# A nanobody interface on the immunity protein Imm1

The nanobody studied here covers a surface of strands and loops on immunity protein Imm1 from *Saccharothrix*, where hydrophobic side chains lie among charged ones. Structures and outcomes are computed rather than measured, with a model's score for the interface standing in for binding.

Target sequence, possibly one domain of the protein: MTATEHPSLWGEQTGQVTVDVTAYATPEDLTRLLLAANPATGAGVGRAWLLRAGVEDDLPTLAVGMRGEVGALEWIDHAGGGRFVPVDGLNPDWAEYFLWGGIDQGMPPRAELPVQRVLEAVSEFVRTGRRPTSVDWVPETA

Starting nanobody: DVQLQESGGGLVQAGGSLRLSCAASGSISIFIIMGWWRQAPGKEREFVARINFSGHKKLADSVKGRFTISIDSAENTLALQMNRLKPEDTAVYYCFAINIRQYWGQGTQVTVSS

In silico complex, binder last:
């Protein structure tokens, strides 16, 4: 009777703010949901999700933002410490990206890229569970 | 599983200060965001402040200039320094942290008398 359910991007039913990418059969399954949730151009703020390849507390996180024609990426390495941003990111200052529940995650300088590059990185992360190689990463300076 | 425990609440006269602390049962380095929400009687929870682990801070407009949020990695605690307290700041203050889920403490009462 009950159909197999996909994990929610928003965590509304479970209270989760993270997305376990191992629950998606294909990258398109996830990237279509991100595109559907993409705020309208001109809204001024973005939406963010915290992607992980599993449920262990110390797994790396790919923080993903969508903000119309641009999105954002940040790689967070909890085990080794530190945060990483694209070397060629577009924004000079912190940008507002909200998680479900109204919490401003924030995306650091250089986190923003054209949205298609963000989706390419997400697709790679879904396939590999590893830091996307389609992005050249540098440490985020505080 | 992670547990958060607040301390430092109490009764203070308007204009006074309090420092809240939030201790985590595990290393706080696993959290992407930590922060504080508050709830006054009969009102919905309201955002107060958050800090991410790189040190970037966000505070609600109602507390900017009066409250400071910080992490002490050596003590494995999150702190909220509250200065120039007003009766409107009276609430239960909750520590929160985000990794896989939102984790919440039990809350600590802050009461500001006029």
């Amino acid at each position: 009777m009950t159909a197999t359910e996909h994990p929610s991007l928003w965590g509304e039913q479970t209270g989760q703010v993270t997305v376990d990418v191992t629950a998606y059969a294909t990258p398109e399954d996830l990237t279509r949901l991100l595109l559907a949730a993409n705020p309208a151009t001109g809204a001024g703020v973005g939406r963010a999700w915290l992607l992980r390849a599993g449920v262990e507390d110390d797994l790396p996180t790919l923080a993903v933002g969508m903000r119309g024609e641009v999105g954002a990426l940040e790689w967070i390495d909890h085990a080794g410490g530190g945060r990483f941003v694209p070397v060629d990111g577009l924004n000079p200052d912190w940008a507002e990206y909200f998680l479900w529940g109204g919490i401003d995650q924030g995306m650091p300088p250089r986190a923003e890229l054209p949205v298609q590059r963000v989706l390419e990185a997400v697709s790679e992360f879904v396939r590999t569970g590893r830091r996307p190689t389609s992005v050249d990463w540098v440490p985020e300076t505080a | 599983d992670v547990q958060l425990q607040e301390s430092g609440g109490g009764l203070v006269q308007a204009g006074g200060s309090l420092r809240l602390s939030c201790a985590a049962s595990g290393s706080i380095s696993i959290f992407i965001i930590m922060g504080w929400w508050r709830q006054a009687p009969g009102k919905e929870r309201e955002f107060v402040a958050r800090i991410n682990f790189s040190g970037h801070k966000k505070l609600a407009d109602s507390v900017k200039g009066r409250f400071t949020i910080s992490i002490d990695s050596a003590e494995n605690t999150l702190a909220l320094q509250m200065n120039r307290l007003k009766p409107e700041d009276t609430a239960v203050y909750y520590c929160f942290a985000i990794n896989i889920r939102q984790y919440w403490g039990q809350g600590t009462q802050v009461t500001v008398s006029s």

Numbering is sequential along each chain and follows no antibody scheme. Each candidate is built on, and compared with, the running best.

## The hydrophobic patch and the CDR2 edge

The first substitution is I98F, in CDR3, where isoleucine packs against the target's Val17 and Ile103. The candidate scores below the starting design. It has no reliable pose, so a poor fit of the larger ring is only conjecture.

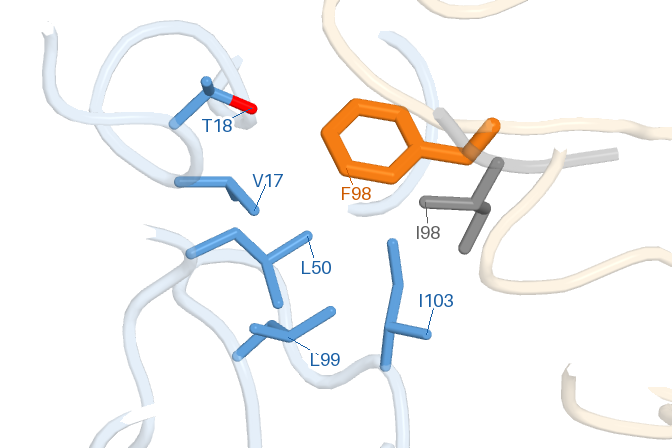
I98F near the target's Val17, Leu50 and Ile103, with the old side chain gray, the new one orange and target residues blue. Dashes in these pictures mark polar contacts in a single prediction; only those that persist from model to model count as bonds in the text.

N52Y replaces a CDR2 asparagine resting on the target's Trp94. This design ranks lower. Tyrosine hydrogen-bonds to the target's Glu74 and packs against Arg83, Trp94 and Gln105, but binder Ile33 leaves target Ile103. The ring may gain its contacts at a neighbor's expense.

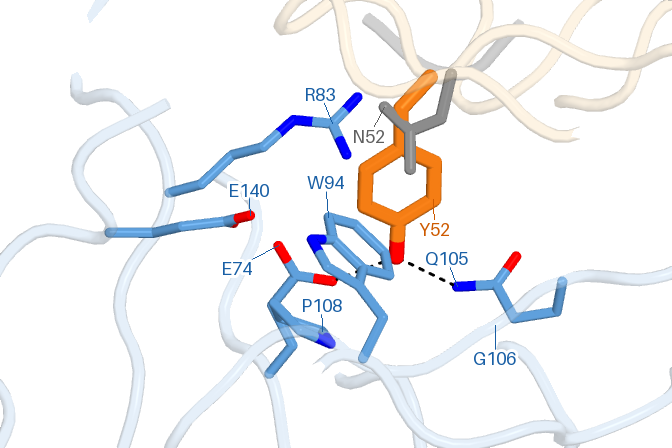
N52Y with the target's Glu74, Arg83, Trp94 and Gln105.

Nearby, R50A removes an arginine that forms a salt bridge and a backbone hydrogen bond with the target's Asp104. The result is inferior by the score. No dependable pose emerges, but alanine's methyl group can supply neither interaction.

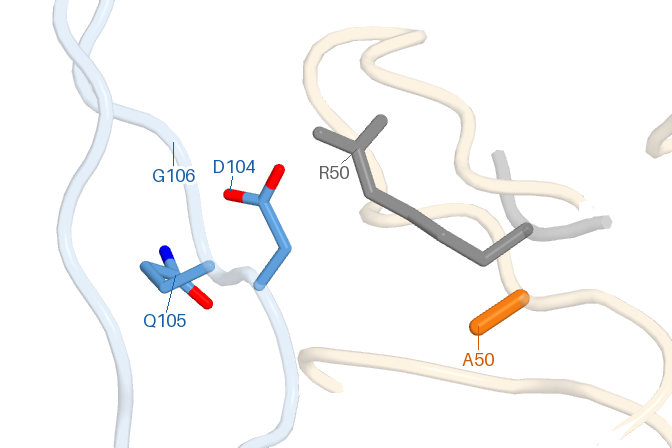
R50A with the target's Asp104, Gln105 and Gly106.

## CDR3 beside the target's Val17

I100N alters a residue that packs on the target's Asp57 and hydrogen-bonds through its backbone to Thr18. The candidate ranks higher and becomes the running best. Asn100 bonds through its backbone to the target's Gln16 and pairs main chains with Val17, while binder Ser54 gains a hydrogen bond to target Arg83. A polar residue probably suits this acidic neighborhood better than isoleucine.

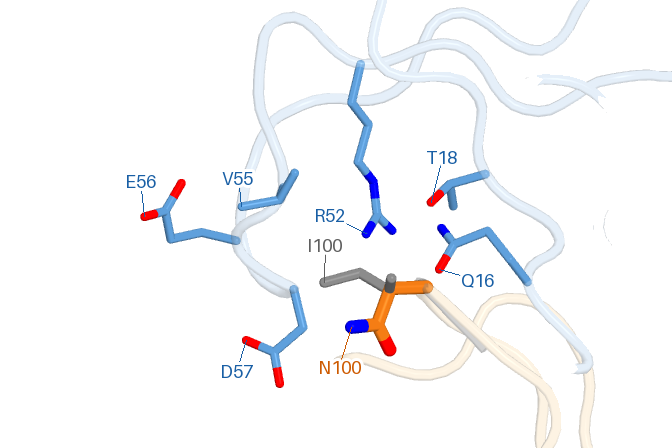
I100N with the target's Gln16, Thr18 and Asp57.

I98F is tried on this new background, again replacing the isoleucine against the target's Val17 and Ile103. It scores far below the running best. The pose is once more uncertain, leaving no contacts to explain the drop.

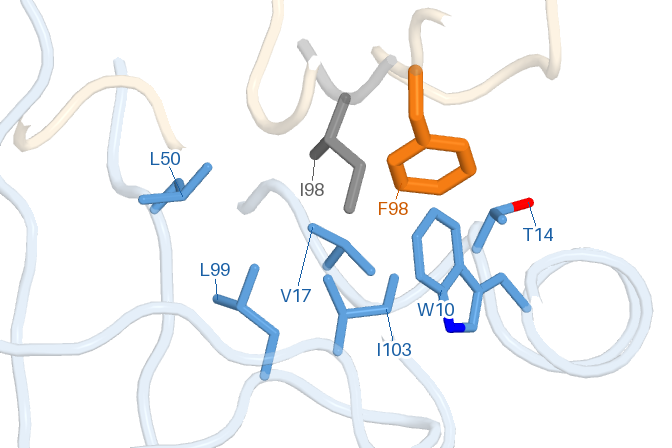
I98F with the target's Val17, Leu50, Leu99 and Ile103.

## Polar contacts of CDR2 and CDR3

Binder Asn52, which now touches the target's Trp94 and bonds to the Gln105 backbone, is changed by N52T. The design ranks lower. Threonine keeps the Trp94 contact but not the bond, perhaps for lack of reach, and binder Ser54 loses its hold on target Arg83 and Trp94.

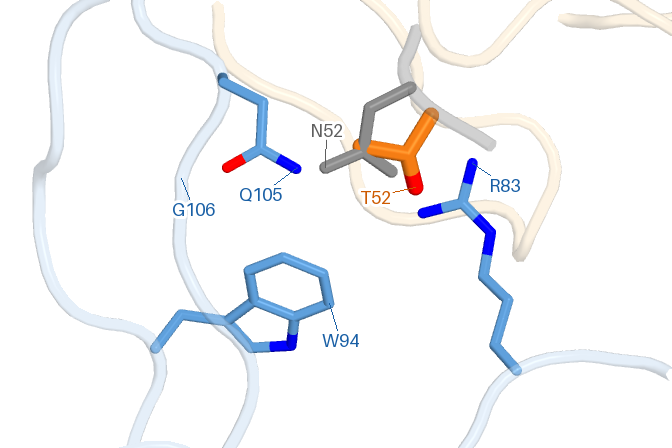
N52T with the target's Arg83, Trp94 and Gln105.

R50N shortens the arginine paired with the target's Asp104. By the score, this candidate is inferior. Asparagine preserves the bond to the Asp104 backbone but cannot form the salt bridge, suggesting that one hydrogen bond does not replace a long, charged side chain.

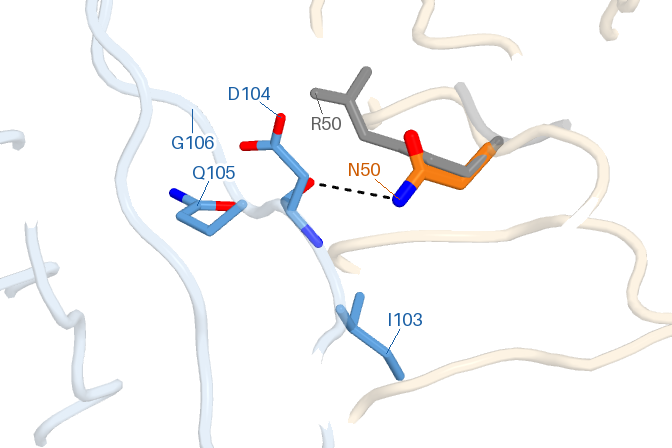
R50N with the target's Ile103, Asp104 and Gln105.

N100R changes the asparagine whose backbone meets the target's Gln16 and Val17. The score is about level, and asparagine stays. Arginine pairs main chains with the target's Val17 and Thr18, contacts Val55 and forms a salt bridge with Asp57. Backbone pairing, which both residues provide, may matter more here than charge.

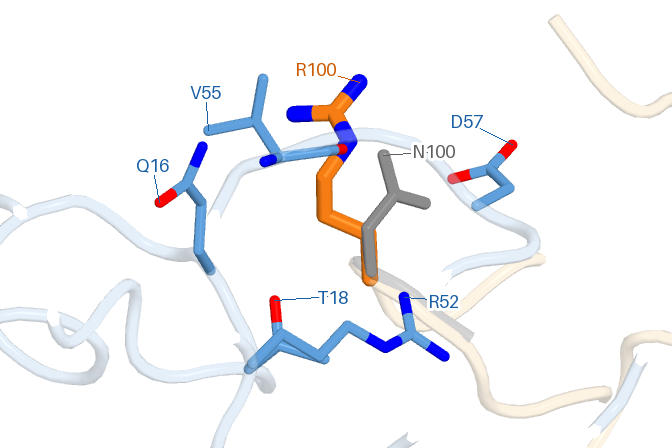
N100R with the target's Thr18, Val55 and Asp57.

## From the target's Arg83 to Val17

The next candidate is N52R/S54G/I98F. Beforehand, Asn52 contacts the target's Trp94 and Gln105; Ser54 bonds to Arg83 and Glu140 and packs on Trp94; and Ile98 lies against Val17 and Ile103. The combination scores above the running best, and all three substitutions are carried forward.

The pose shifts. Binder Arg52 forms a salt bridge with the target's Glu74, packs on Trp94 and bonds to the Gly106 backbone, despite the like charge of Arg83 nearby. Gly54 only grazes Arg83, and Phe98 takes over isoleucine's packing partners. Binder Phe53 gains contact with target His78, while Arg50 loses its salt bridge. No single substitution can be credited, although the new pose may accommodate a phenylalanine that ranked lower on its own.

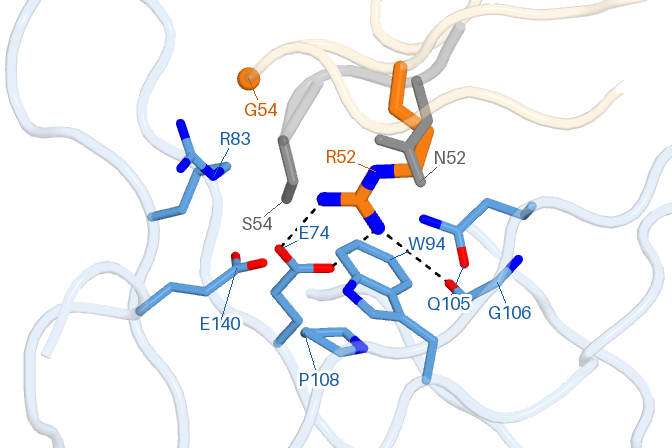
N52R/S54G with the target's Glu74, Arg83, Trp94 and Gly106.

## The region around the target's His78

G54A adds a methyl group to the glycine that brushes the target's Arg83. The candidate ranks far lower. Alanine finds no stable partner, and neighboring Phe53 loses the target's Ile76, His78 and Arg83. Glycine may permit a loop shape that seats this ring in the shifted pose.

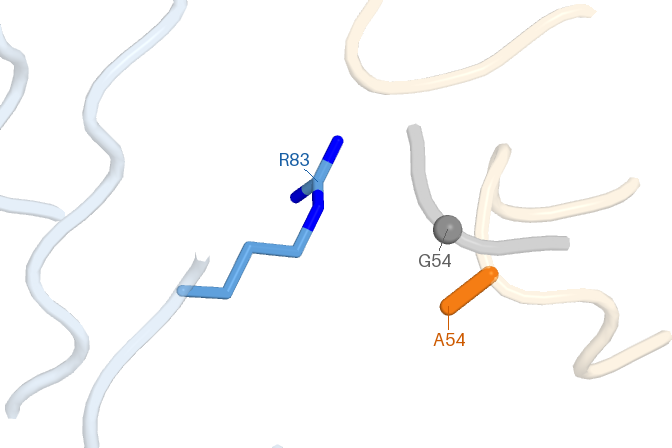
G54A beside the target's Arg83.

In CDR1, F31L replaces a ring that scarcely reaches the target's His78. The design is greatly inferior by the score. Leucine makes no lasting contact, and binder Phe53 again comes away from target Ile76 and His78. Phe31 may therefore support the binder's loops, a role its direct contacts would not reveal.

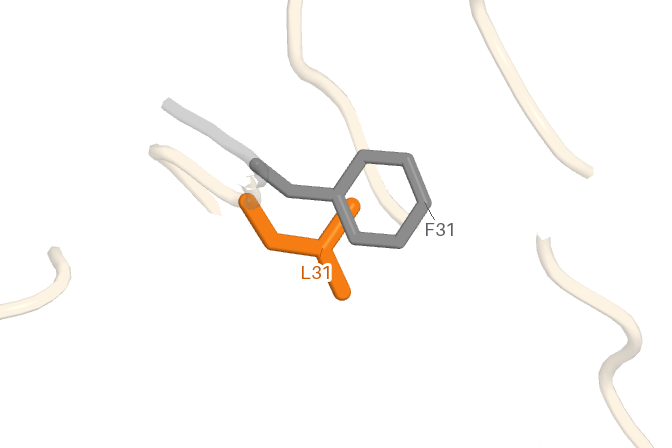
F31L, with no target residue close enough to be drawn.

## The target's Asp104 and Gln105

R50S replaces the arginine, now bonded to the backbones of the target's Asp104 and Gln105. The candidate scores well below the running best. Serine holds no steady contact, and the binder also loses its bond to target Gly106 and its main-chain pairing with Val17. Since the salt bridge was already absent, arginine's reach to the backbone appears important in itself.

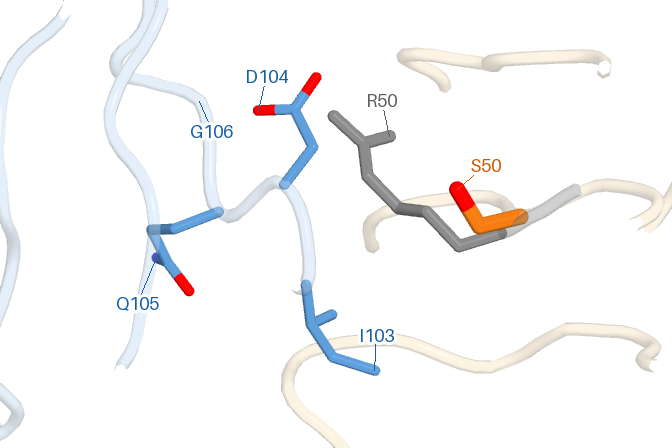
R50S with the target's Asp104, Gln105 and Gly106.

R50H puts a ring in place of the same two backbone bonds. It ranks much lower. Histidine merely packs on the target's Asp104, the pose moves, and binder Ile33 loses target Gln105. The ring probably cannot reproduce arginine's extended set of hydrogen-bond donors.

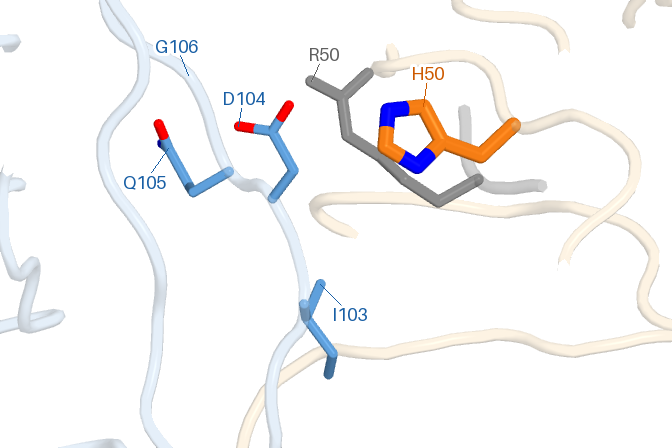
R50H with the target's Ile103, Asp104 and Gln105.

I33Q changes the CDR1 isoleucine that packs on the target's Gln105. This candidate is superior by the score and becomes the running best. Glutamine hydrogen-bonds to Gln105 and the Asp104 backbone, and binder Arg50 regains its salt bridge. The amide likely satisfies polar groups that isoleucine could only cover, outweighing lost packing at target Val55 and Asp57.

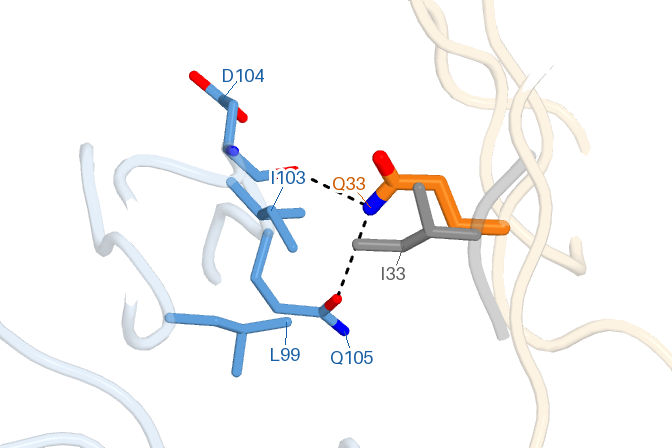
I33Q with the target's Ile103, Asp104 and Gln105.

## The two ends of the interface

G54D/F98Y/N99Y alters the glycine near the target's Arg83, the phenylalanine on Val17, Leu50 and Leu99, and an asparagine bonded to target Arg52, His78 and the Asp57 backbone. Together they score far below the running best. Asp54 approaches the like-charged target Glu140, and Tyr99 only packs on Asp57. Tyr98 bonds to the target's Asp104 backbone and Gln105, while binder Arg50 loses its backbone bonds there. Repulsion, lost bonds and competition could each contribute, and cannot be separated.

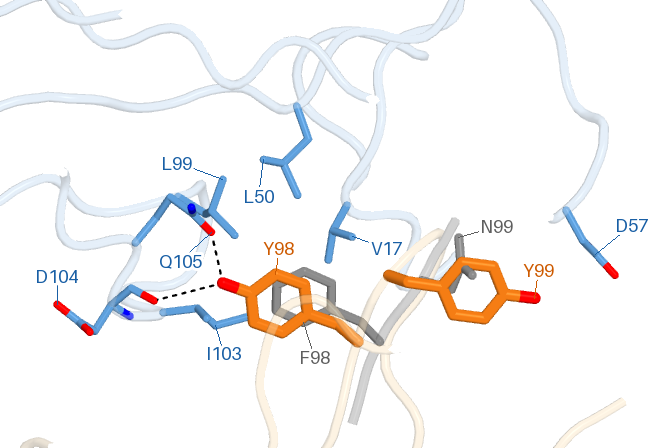
F98Y/N99Y with the target's Val17, Leu50, Asp57, Asp104 and Gln105.

R52Y replaces the binder arginine that pairs with the target's Glu74 and contacts Trp94, Gln105 and Gly106. The design ranks far lower. Tyrosine retains the last three contacts, but the salt bridge disappears, as do binder Arg50's backbone bonds. Both tyrosine candidates at this position disturb a neighbor, suggesting that the ring fits poorly.

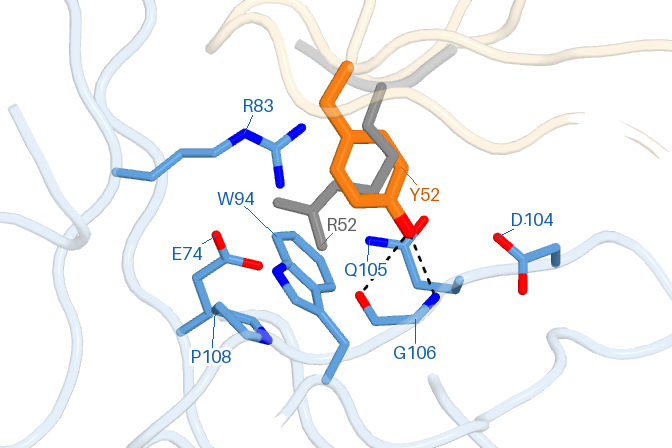
R52Y with the target's Glu74, Trp94, Gln105 and Gly106.

## The interface as a whole

The best design carries I33Q/N52R/S54G/I98F/I100N. It scores far above the start, and its interface is predicted with confidence.

Final nanobody: DVQLQESGGGLVQAGGSLRLSCAASGSISIFIQMGWWRQAPGKEREFVARIRFGGHKKLADSVKGRFTISIDSAENTLALQMNRLKPEDTAVYYCFAFNNRQYWGQGTQVTVSS

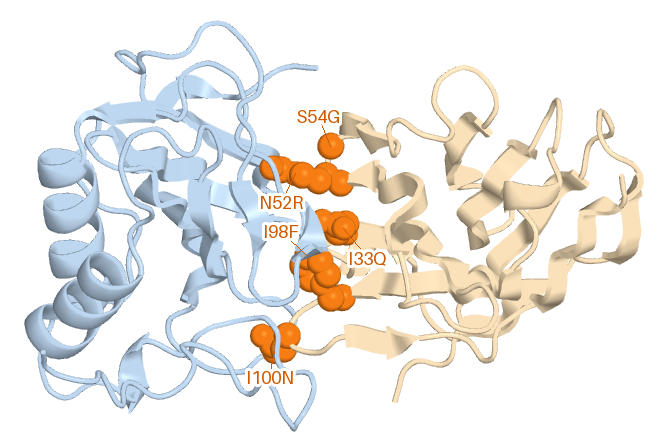
The final complex, with the target pale blue, the binder pale orange and side chains that differ from the start as orange spheres.

The predictions favor polar side chains with reach along the target's Asp104 to Gly106: Gln33, Arg50 and Arg52, the last also pairing with Glu74. In the final pose, binder Phe98 covers the target's Val17, Leu50 and Leu99, while Phe53 lies on Ile76 and His78, apparently helped by Gly54 and Phe31. Binder Asn99 supplies hydrogen bonds around target Asp57, and position 100 favors a polar residue, asparagine or arginine, pairing main chains with Val17.

The predictions disfavor shorter side chains at binder position 50, tyrosine or threonine at 52, alanine at 54 and leucine at 31. Phenylalanine at 98 is favored only in company with the substitutions at 52 and 54, and ranks lower when introduced alone.